Biochemist: The target is a ferric uptake regulator family protein from Mucilaginibacter: MTHFNLTATALPDEFVQYCHLHQYNLSVKKKHIIAHVLKLADDADVDTLSRHIRINGVKVSTSSIYLVLQWLIEHGFVVKTVNGRSEVYYRPVSPMVN

The starting minibinder is: NEIADQAAEFAQVPLENNKENLRILEGLAQDNLRTAARLVRRIATLRPGSGEARALTRRVRRLRRQAREFAVEMPIIAQVVREQEAAQGQ

This is the structural model for those sequences.
């Protein structure tokens, strides 16, 4: 079954449950950024994420993306990797299937 | 309009988290500038106009642009932090 959300991307159920359990209240913009990050099939750099999010109609700053990524890393949802050329990539700890 | 929206969003974030956000952005800006400087030195060892030199030059520009974007947004968060600290001092 292929589907998409009119808000661009739906948040995975496990993430929604995590936020509910811990009483995290997230802004609409932050939710949009998180949704795009957690749906990644492969690692991505911030410029790729920024383009993807902006193509989906959400105006985001580079700082907002980095702050969300740091939050997701802190909470165990995202892993940061650095290659031998000091290029930084991010990926979800487990691909979220919808 | 966008600046006001960002300030309102950060005002809903706890004070301690906003202080951490500032530290994160400052570190990212510093990391970007340090990496850009290292890449400039590497570019100097490459043939001008080579594919690698051009690719690294584009990356330097991107790192510096991102550092400028951080520098523009940090004062917005810093002002929110000042307002939150003032409210707690009452």
């Amino acid at each position: 079954m292929t589907h998409f959300n009119l808000t661009a991307t739906a948040l995975p159920d496990e993430f929604v449950q995590y936020c509910h359990l811990h009483q995290y209240n997230l802004s609409v913009k932050k939710k949009h950024i998180i949704a795009h990050v957690l749906k990644l099939a492969d690692d991505a750099d911030v410029d790729t994420l920024s383009r993807h999010i902006r193509i989906n109609g959400v105006k985001v700053s580079t700082s907002s993306i980095y702050l969300v990524l740091q939050w997701l890393i802190e909470h165990g949802f995202v892993v940061k990797t650095v290659n031998g050329r000091s290029e930084v990539y991010y990926r979800p700890v487990s691909p979220m299937v919808n | 309009n966008e600046i006001a929206d960002q300030a309102a969003e950060f005002a809903q974030v706890p004070l301690e988290n906003n202080k951490e956000n500032l530290r994160i952005l400052e570190g990212l800006a510093q990391d970007n500038l340090r990496t850009a400087a290292r890449l400039v030195r590497r570019i100097a060892t490459l043939r001008p106009g080579s594919g690698e030199a051009r690719a690294l030059t584009r990356r330097v520009r991107r790192l510096r642009r991102q550092a400028r974007e951080f520098a523009v947004e940090m004062p917005i968060i810093a002002q929110v932090v000042r307002e939150q600290e003032a409210a707690q001092g009452q």

Structural biologist: All structures and binding effects here are computed predictions, not experimental findings.

Biochemist: Binder Leu25 rests against target Ser63 and Leu67, while binder Glu73 hydrogen-bonds to target Ser61 and Ser63. Is L25A+E73R likely to reinforce the interaction?

Structural biologist: No, it likely undermines it, so the start remains the running best. No reliable bound arrangement emerges, and neither change can be blamed alone.

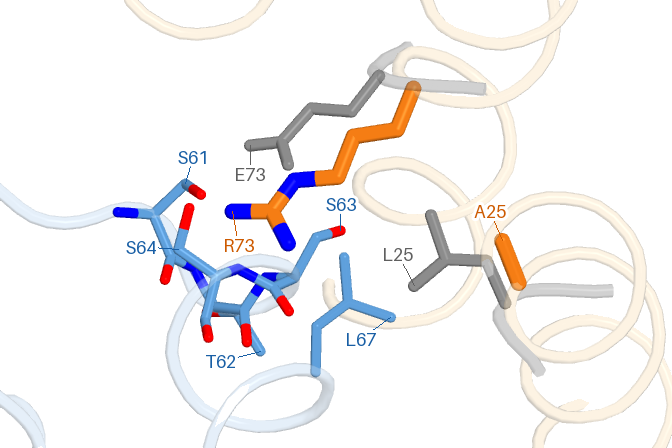
L25A+E73R near target Ser61, Ser63 and Leu67, with old side chains gray, new ones orange and target residues blue. The close-ups each come from a single predicted structure, whose polar contacts are dashed; a bond that most other predictions lack is treated as absent in the text.

Biochemist: Is E9D+R59F+R62K predicted to bind less well than the running best? Binder Glu9 and Arg62 only graze target Lys29 and Asp47, respectively; binder Arg59 hydrogen-bonds to the target's Ser86 backbone and touches Glu87.

Structural biologist: No, it is predicted to bind better, and all three changes carry forward. Binder Asp9 forms a salt bridge with target Lys29, binder Lys62 bridges target Asp45 and Asp47, and binder Phe59 lies against target Ser86 and Glu87. Better charge pairing may explain the joint gain.

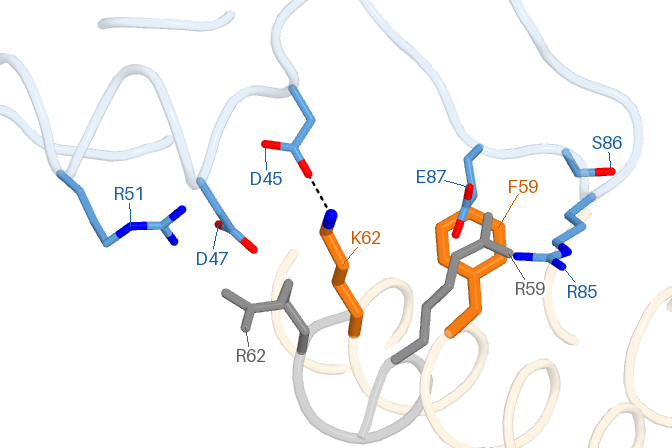
R59F+R62K near target Asp45, Asp47, Ser86 and Glu87.

Biochemist: Should Q12M+R65W+Q66E go into affinity maturation? Binder Gln12 brushes target Asn25 and Ser27, binder Arg65 pairs with target Asp47, and binder Gln66 hydrogen-bonds to target Tyr66.

Structural biologist: No; predicted binding falls sharply, with no dependable pose. Removing a positive charge and adding a negative one near target Asp47 may be responsible.

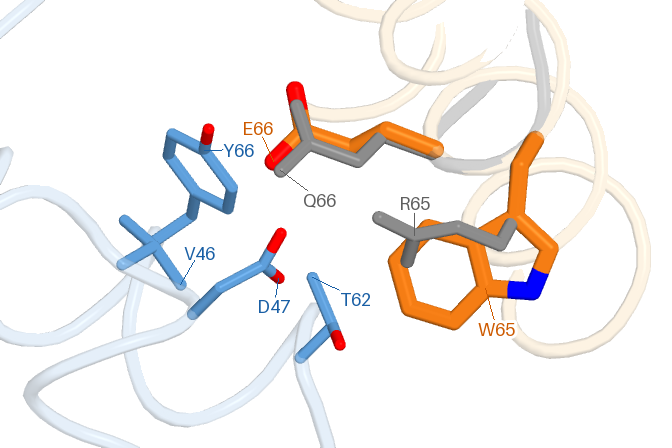
R65W+Q66E near target Asp47 and Tyr66.

Biochemist: Binder Asn21 sits against target Leu67, binder Gln6 skims target Ser61, and binder Leu39 skims target Arg85 and Ser86. Is Q6G+N21L+L39Q likely to strengthen binding?

Structural biologist: No, it likely weakens it greatly. The binder's placement becomes uncertain, so contacts offer no explanation, though glycine could destabilize its first helix.

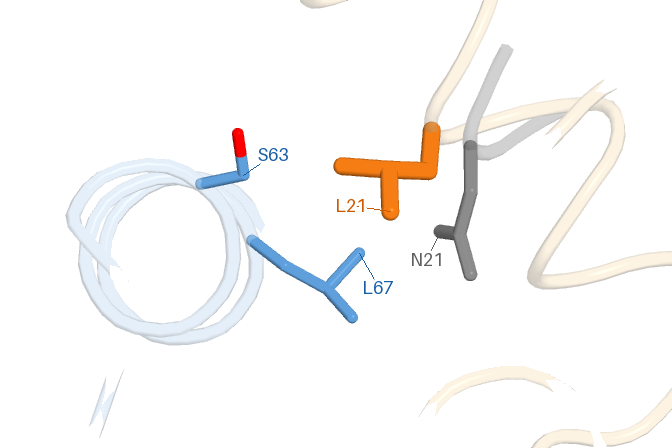
N21L near target Ser63 and Leu67.

Biochemist: Is L25T+E73N expected to bind less well? It alters the leucine and glutamate facing target Ser61, Ser63 and Leu67.

Structural biologist: Yes, far less well in the prediction. Binder Thr25 hardly reaches target Leu67, and binder Asn73 bonds only to target Ser63. The binder shifts, gaining a salt bridge to target Glu74 but losing ones to Asp45 and Asp47. Poorer hydrophobic packing may let it slide.

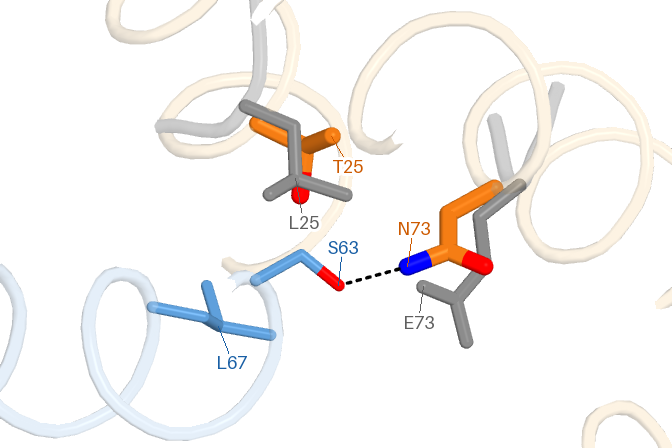
L25T+E73N near target Ser63 and Leu67.

Biochemist: Should K62R+E73G advance? Binder Lys62 bridges target Asp45 and Asp47, and binder Glu73 holds target Ser61 and Ser63.

Structural biologist: No; modelled binding drops. Binder Arg62 keeps only target Asp45, and glycine loses both serine bonds. New contacts from binder Gln6 and Glu69 apparently cannot compensate.

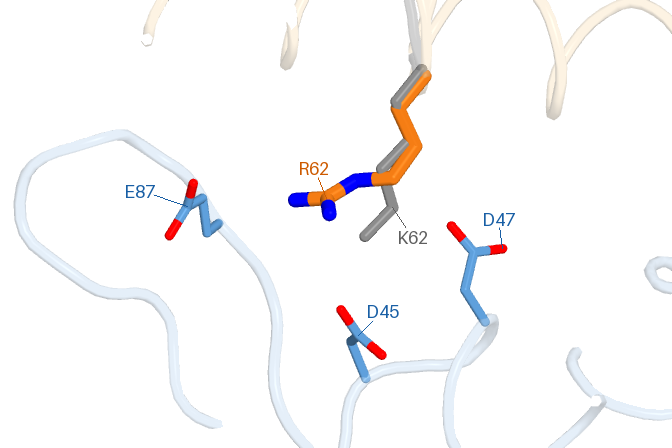
K62R near target Asp45, Asp47 and Glu87.

Biochemist: Is L39N+E73Y likely to reinforce the interface? The leucine lightly touches target Arg85 and Ser86; the glutamate bonds to target Ser61 and Ser63.

Structural biologist: No, it likely undermines it severely, leaving no trustworthy pose. Tyrosine may crowd the serines, although its effect is not isolated.

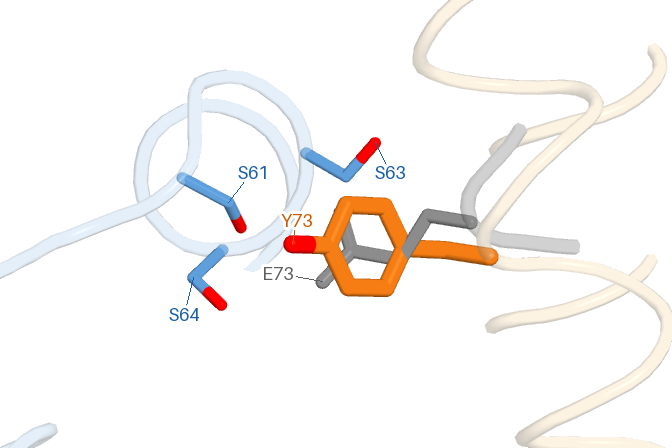
E73Y near target Ser61, Ser63 and Ser64.

Biochemist: Binder Gln66 both leans on and hydrogen-bonds to target Tyr66. Is Q66M predicted to bind less well?

Structural biologist: Yes, predicted binding is weaker. Methionine preserves the packing but loses the hydrogen bond, suggesting that this tyrosine favors a polar partner here.

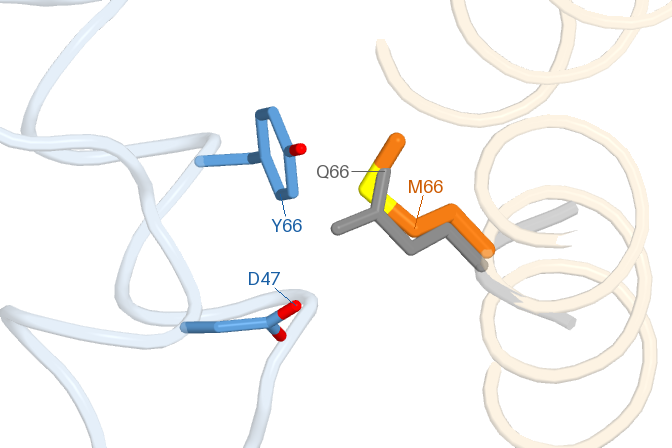
Q66M near target Asp47 and Tyr66.

Biochemist: Does E2Y+K62Y+E73N belong in affinity maturation? Binder Glu2 grazes target Lys59, while binder Lys62 and Glu73 hold the target's aspartate and serine pairs.

Structural biologist: No; it is expected to impair binding. Binder Tyr2 touches target Ser61, and binder Tyr62 and Asn73 hydrogen-bond to target Asp47 and Ser63, respectively. However, binder positions 62 and 65 lose their salt bridges, which plausibly costs more.

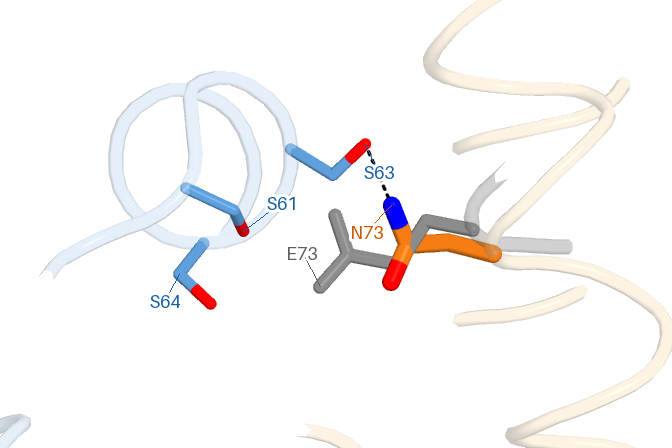
E73N near target Ser61, Ser63 and Ser64.

Biochemist: Binder Ile24 contacts target Leu67 and Gln70, and binder Leu25 covers target Ser63 and Leu67. Is I24Y+L25T likely to tighten the interaction?

Structural biologist: No, it likely loosens it drastically, and no convincing complex emerges. A bulky ring beside a small polar residue may fit target Leu67 poorly.

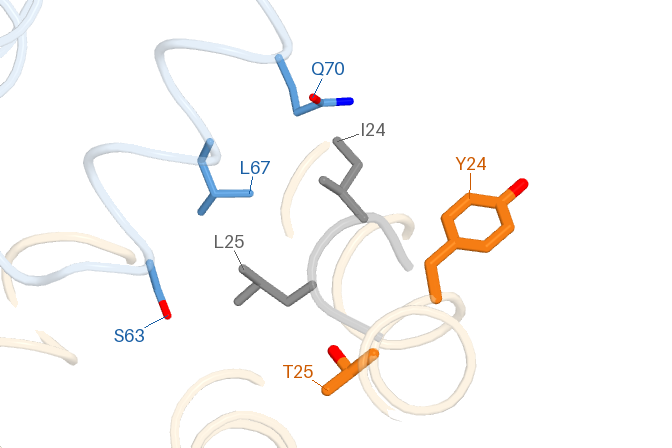
I24Y+L25T near target Ser63, Leu67 and Gln70.

Biochemist: Is R65K+E73H expected to be a weaker candidate? The arginine pairs with target Asp47, the glutamate with target Ser61 and Ser63.

Structural biologist: Yes, its computed binding is far weaker, with no reliable placement. Lysine keeps the charge, so its shorter reach or histidine's fit against the serines could be at fault.

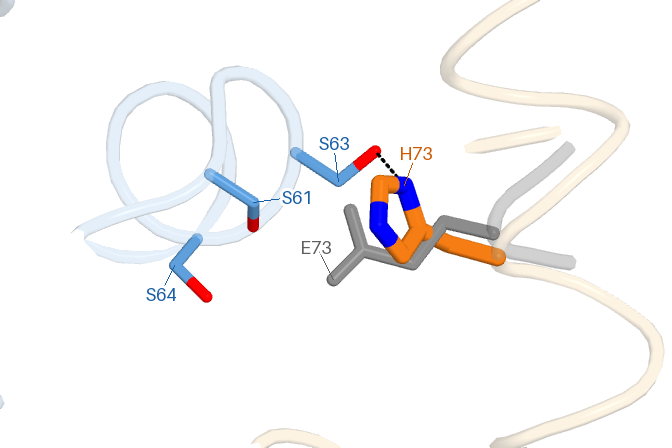
E73H near target Ser61, Ser63 and Ser64.

Biochemist: Should Q12N+K62R+E73G go forward? Binder Gln12 skims target Asn25 and Ser27; binder Lys62 and Glu73 engage the target's aspartates and serines.

Structural biologist: No; predicted binding suffers. Binder Asn12 has no stable partner, Gly73 scarcely reaches target Ser63, and binder Arg62 turns to target Glu87. The binder moves, and its Leu25 and Leu28 lose packing on target Ser63 and Tyr66, perhaps because the polar anchors are gone.

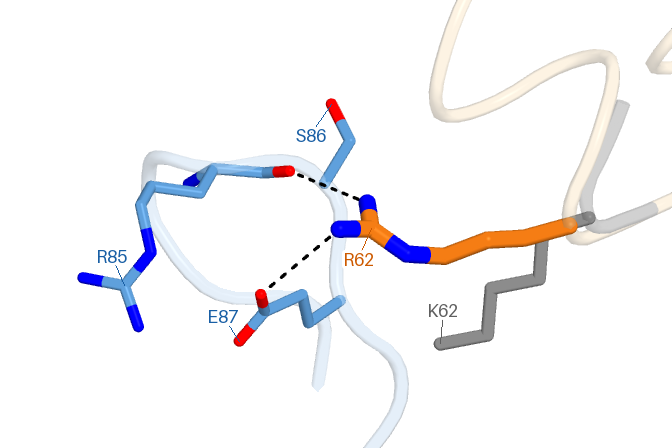
K62R near target Arg85, Ser86 and Glu87.

Biochemist: Is K62R+R82E likely to reinforce binding? Binder Lys62 bridges target Asp45 and Asp47, whereas binder Arg82 has no lasting target contact.

Structural biologist: No, it likely undermines it. Binder Arg62 keeps both bridges and Glu82 stays unengaged, so the contacts do not explain the loss.

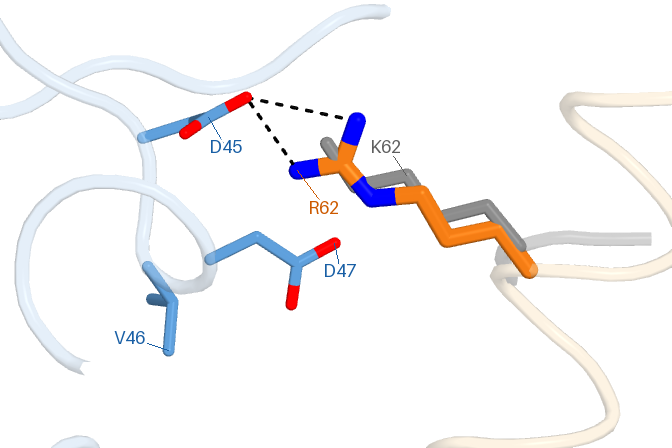
K62R near target Asp45 and Asp47.

Biochemist: Binder Phe59, on the third helix, lies against target Ser86 and Glu87. Is F59N expected to bind less well?

Structural biologist: No, it is predicted to bind far better and becomes the running best. Asparagine hydrogen-bonds to the target backbone at Arg85 and Ser86 while still touching Glu87. Binder Glu52 gains a salt bridge to target Arg85 and binder Leu39 meets target Ser86, though binder Lys62 releases target Asp47. A short amide probably suits this exposed backbone and lets neighbors approach.

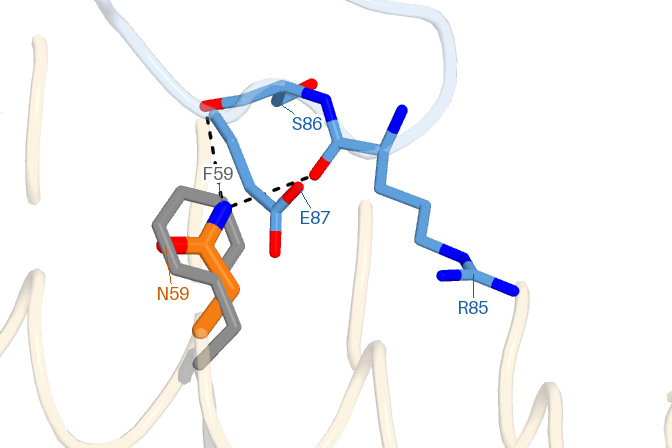
F59N near target Arg85, Ser86 and Glu87.

Biochemist: Should N21Q+L56D+E73K enter affinity maturation? Binder Asn21 touches target Leu67, binder Leu56 touches target Arg85, and binder Glu73 bonds to target Ser61 and Ser63.

Structural biologist: No; expected binding drops steeply, without a credible pose. Lost packing against target Arg85 or a long cation beside the serines could contribute.

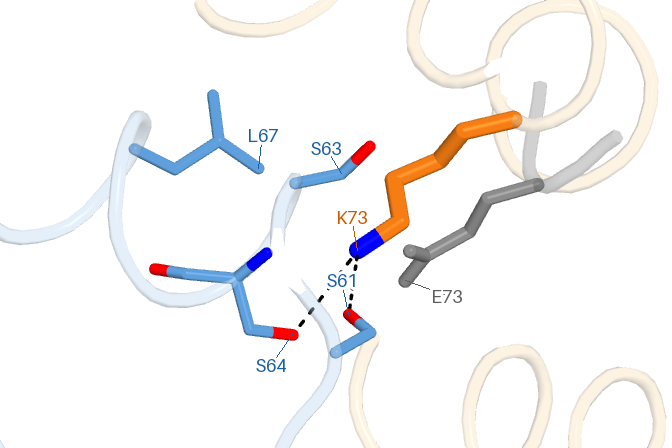
E73K near target Ser61, Ser63 and Leu67.

Biochemist: Binder Arg42 hydrogen-bonds to the target's Gly84 backbone, and binder Phe70 nestles against target Thr62, Ser63 and Tyr66. Is R42E+F70L likely to strengthen the interaction?

Structural biologist: No, it likely leaves it about as is, and is not kept. Binder Glu42 loses the backbone bond, while Leu70 covers the same target residues, suggesting that the ring is dispensable.

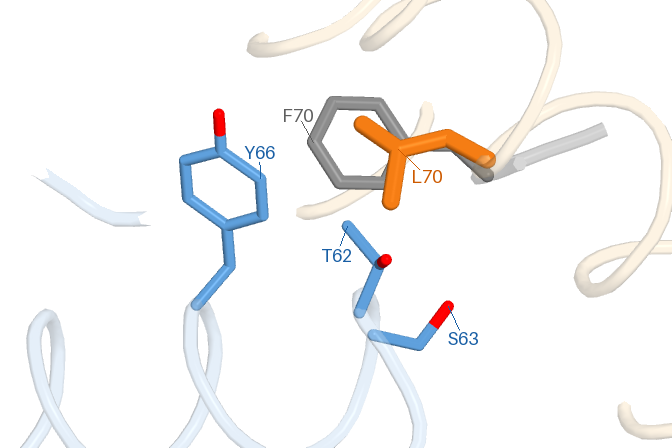
F70L near target Thr62, Ser63 and Tyr66.

Biochemist: Is N32H+E73S predicted to bind less well? Binder Asn32, on the second helix, has no steady target partner; binder Glu73 bonds to target Ser61 and Ser63.

Structural biologist: No, modelled binding improves, and both changes are kept. Binder His32 packs against and hydrogen-bonds to target Tyr66, binder Ser73 retains the bond to target Ser63, and binder Gln66 gains one to target Asp47. Fuller engagement of the tyrosine may help, but neither change is isolated.

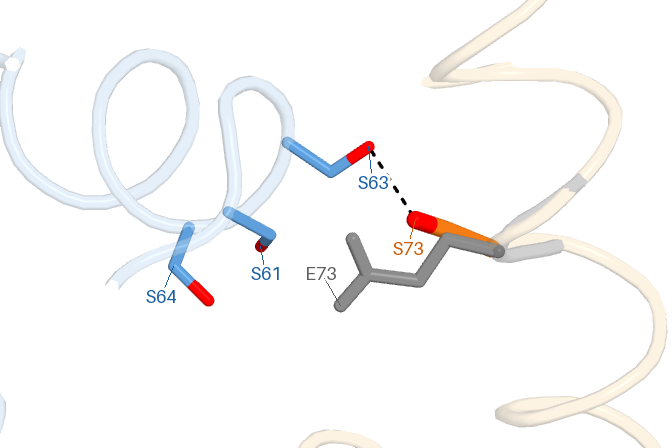
E73S near target Ser61, Ser63 and Ser64.

Biochemist: Should L25Q+H32L advance? The leucine covers target Ser63 and Leu67, and the histidine holds target Tyr66.

Structural biologist: No; predicted binding is much poorer. Binder Gln25 keeps only target Leu67, binder Leu32 hardly meets target Tyr66, and binder Gln66 loses its bond to target Asp47. Polar and nonpolar side chains seem misplaced at these sites.

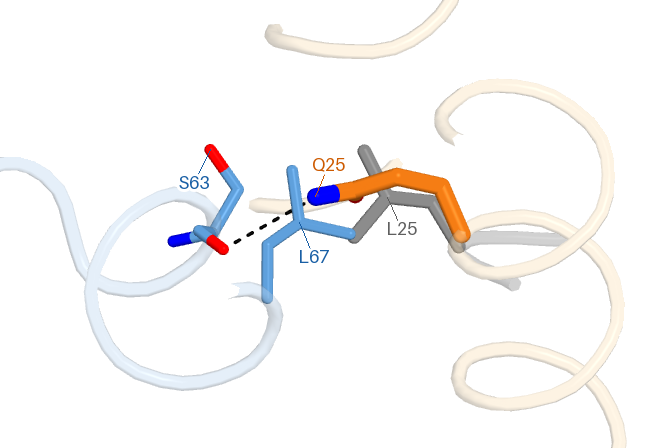
L25Q near target Ser63 and Leu67.

Biochemist: Is L28I+R42E+K62R likely to reinforce binding? Binder Leu28, Arg42 and Lys62 contact target Tyr66, Gly84 and Asp45, respectively.

Structural biologist: No, binding likely stays about the same, and the running best stands. Binder Ile28 still touches target Tyr66, binder Glu42 disengages, and binder Arg62 bridges target Asp45 and Asp47. Gains and losses may cancel.

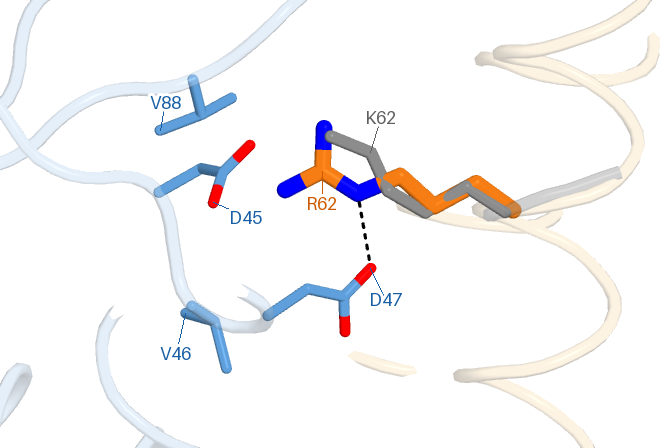
K62R near target Asp45 and Asp47.

Biochemist: Which candidate is best overall?

Structural biologist: The one carrying E9D+N32H+R59N+R62K+E73S, predicted to bind far better than the start, with a confidently modelled interface: NEIADQAADFAQVPLENNKENLRILEGLAQDHLRTAARLVRRIATLRPGSGEARALTRNVRKLRRQAREFAVSMPIIAQVVREQEAAQGQ

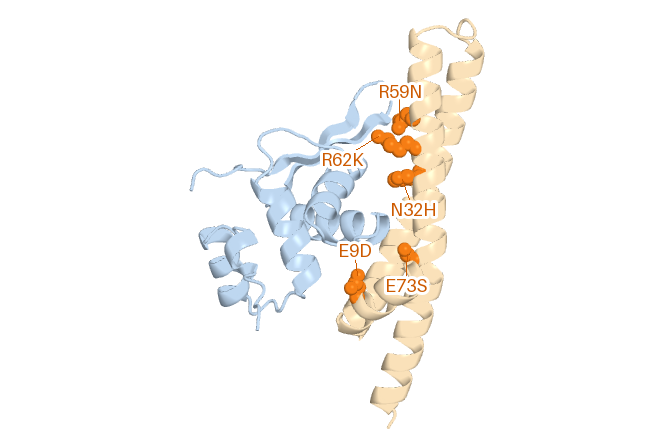
The final complex, with the target pale blue, the binder pale orange and side chains that differ from the start as orange spheres.

Biochemist: What does this target want from a binder?

Structural biologist: The predictions favor nonpolar packing around target Ser63, Tyr66 and Leu67, supplied by binder Ile24, Leu25, Leu28 and Phe70. Isoleucine at 28 and leucine at 70 appear tolerated, but every candidate replacing binder Leu25 fares worse, always alongside other changes. Target Tyr66 also seems to want hydrogen-bonding partners, here binder Gln66 and His32.

Around that core, the clearest preference is for asparagine over phenylalanine at binder position 59, where it bonds to the target's Arg85 and Ser86 backbone. The favored design also matches charges: binder Lys62 and Arg65 face target Asp45 and Asp47, while binder Asp9 and Glu52 face target Lys29 and Arg85.

At binder position 73, serine or glutamate suits target Ser63. Candidates with arginine, lysine, histidine or tyrosine there all lack a reliable pose, though none carries that change alone. The predictions argue for avoiding those residues, and against stripping the positive charges that face the target's aspartates.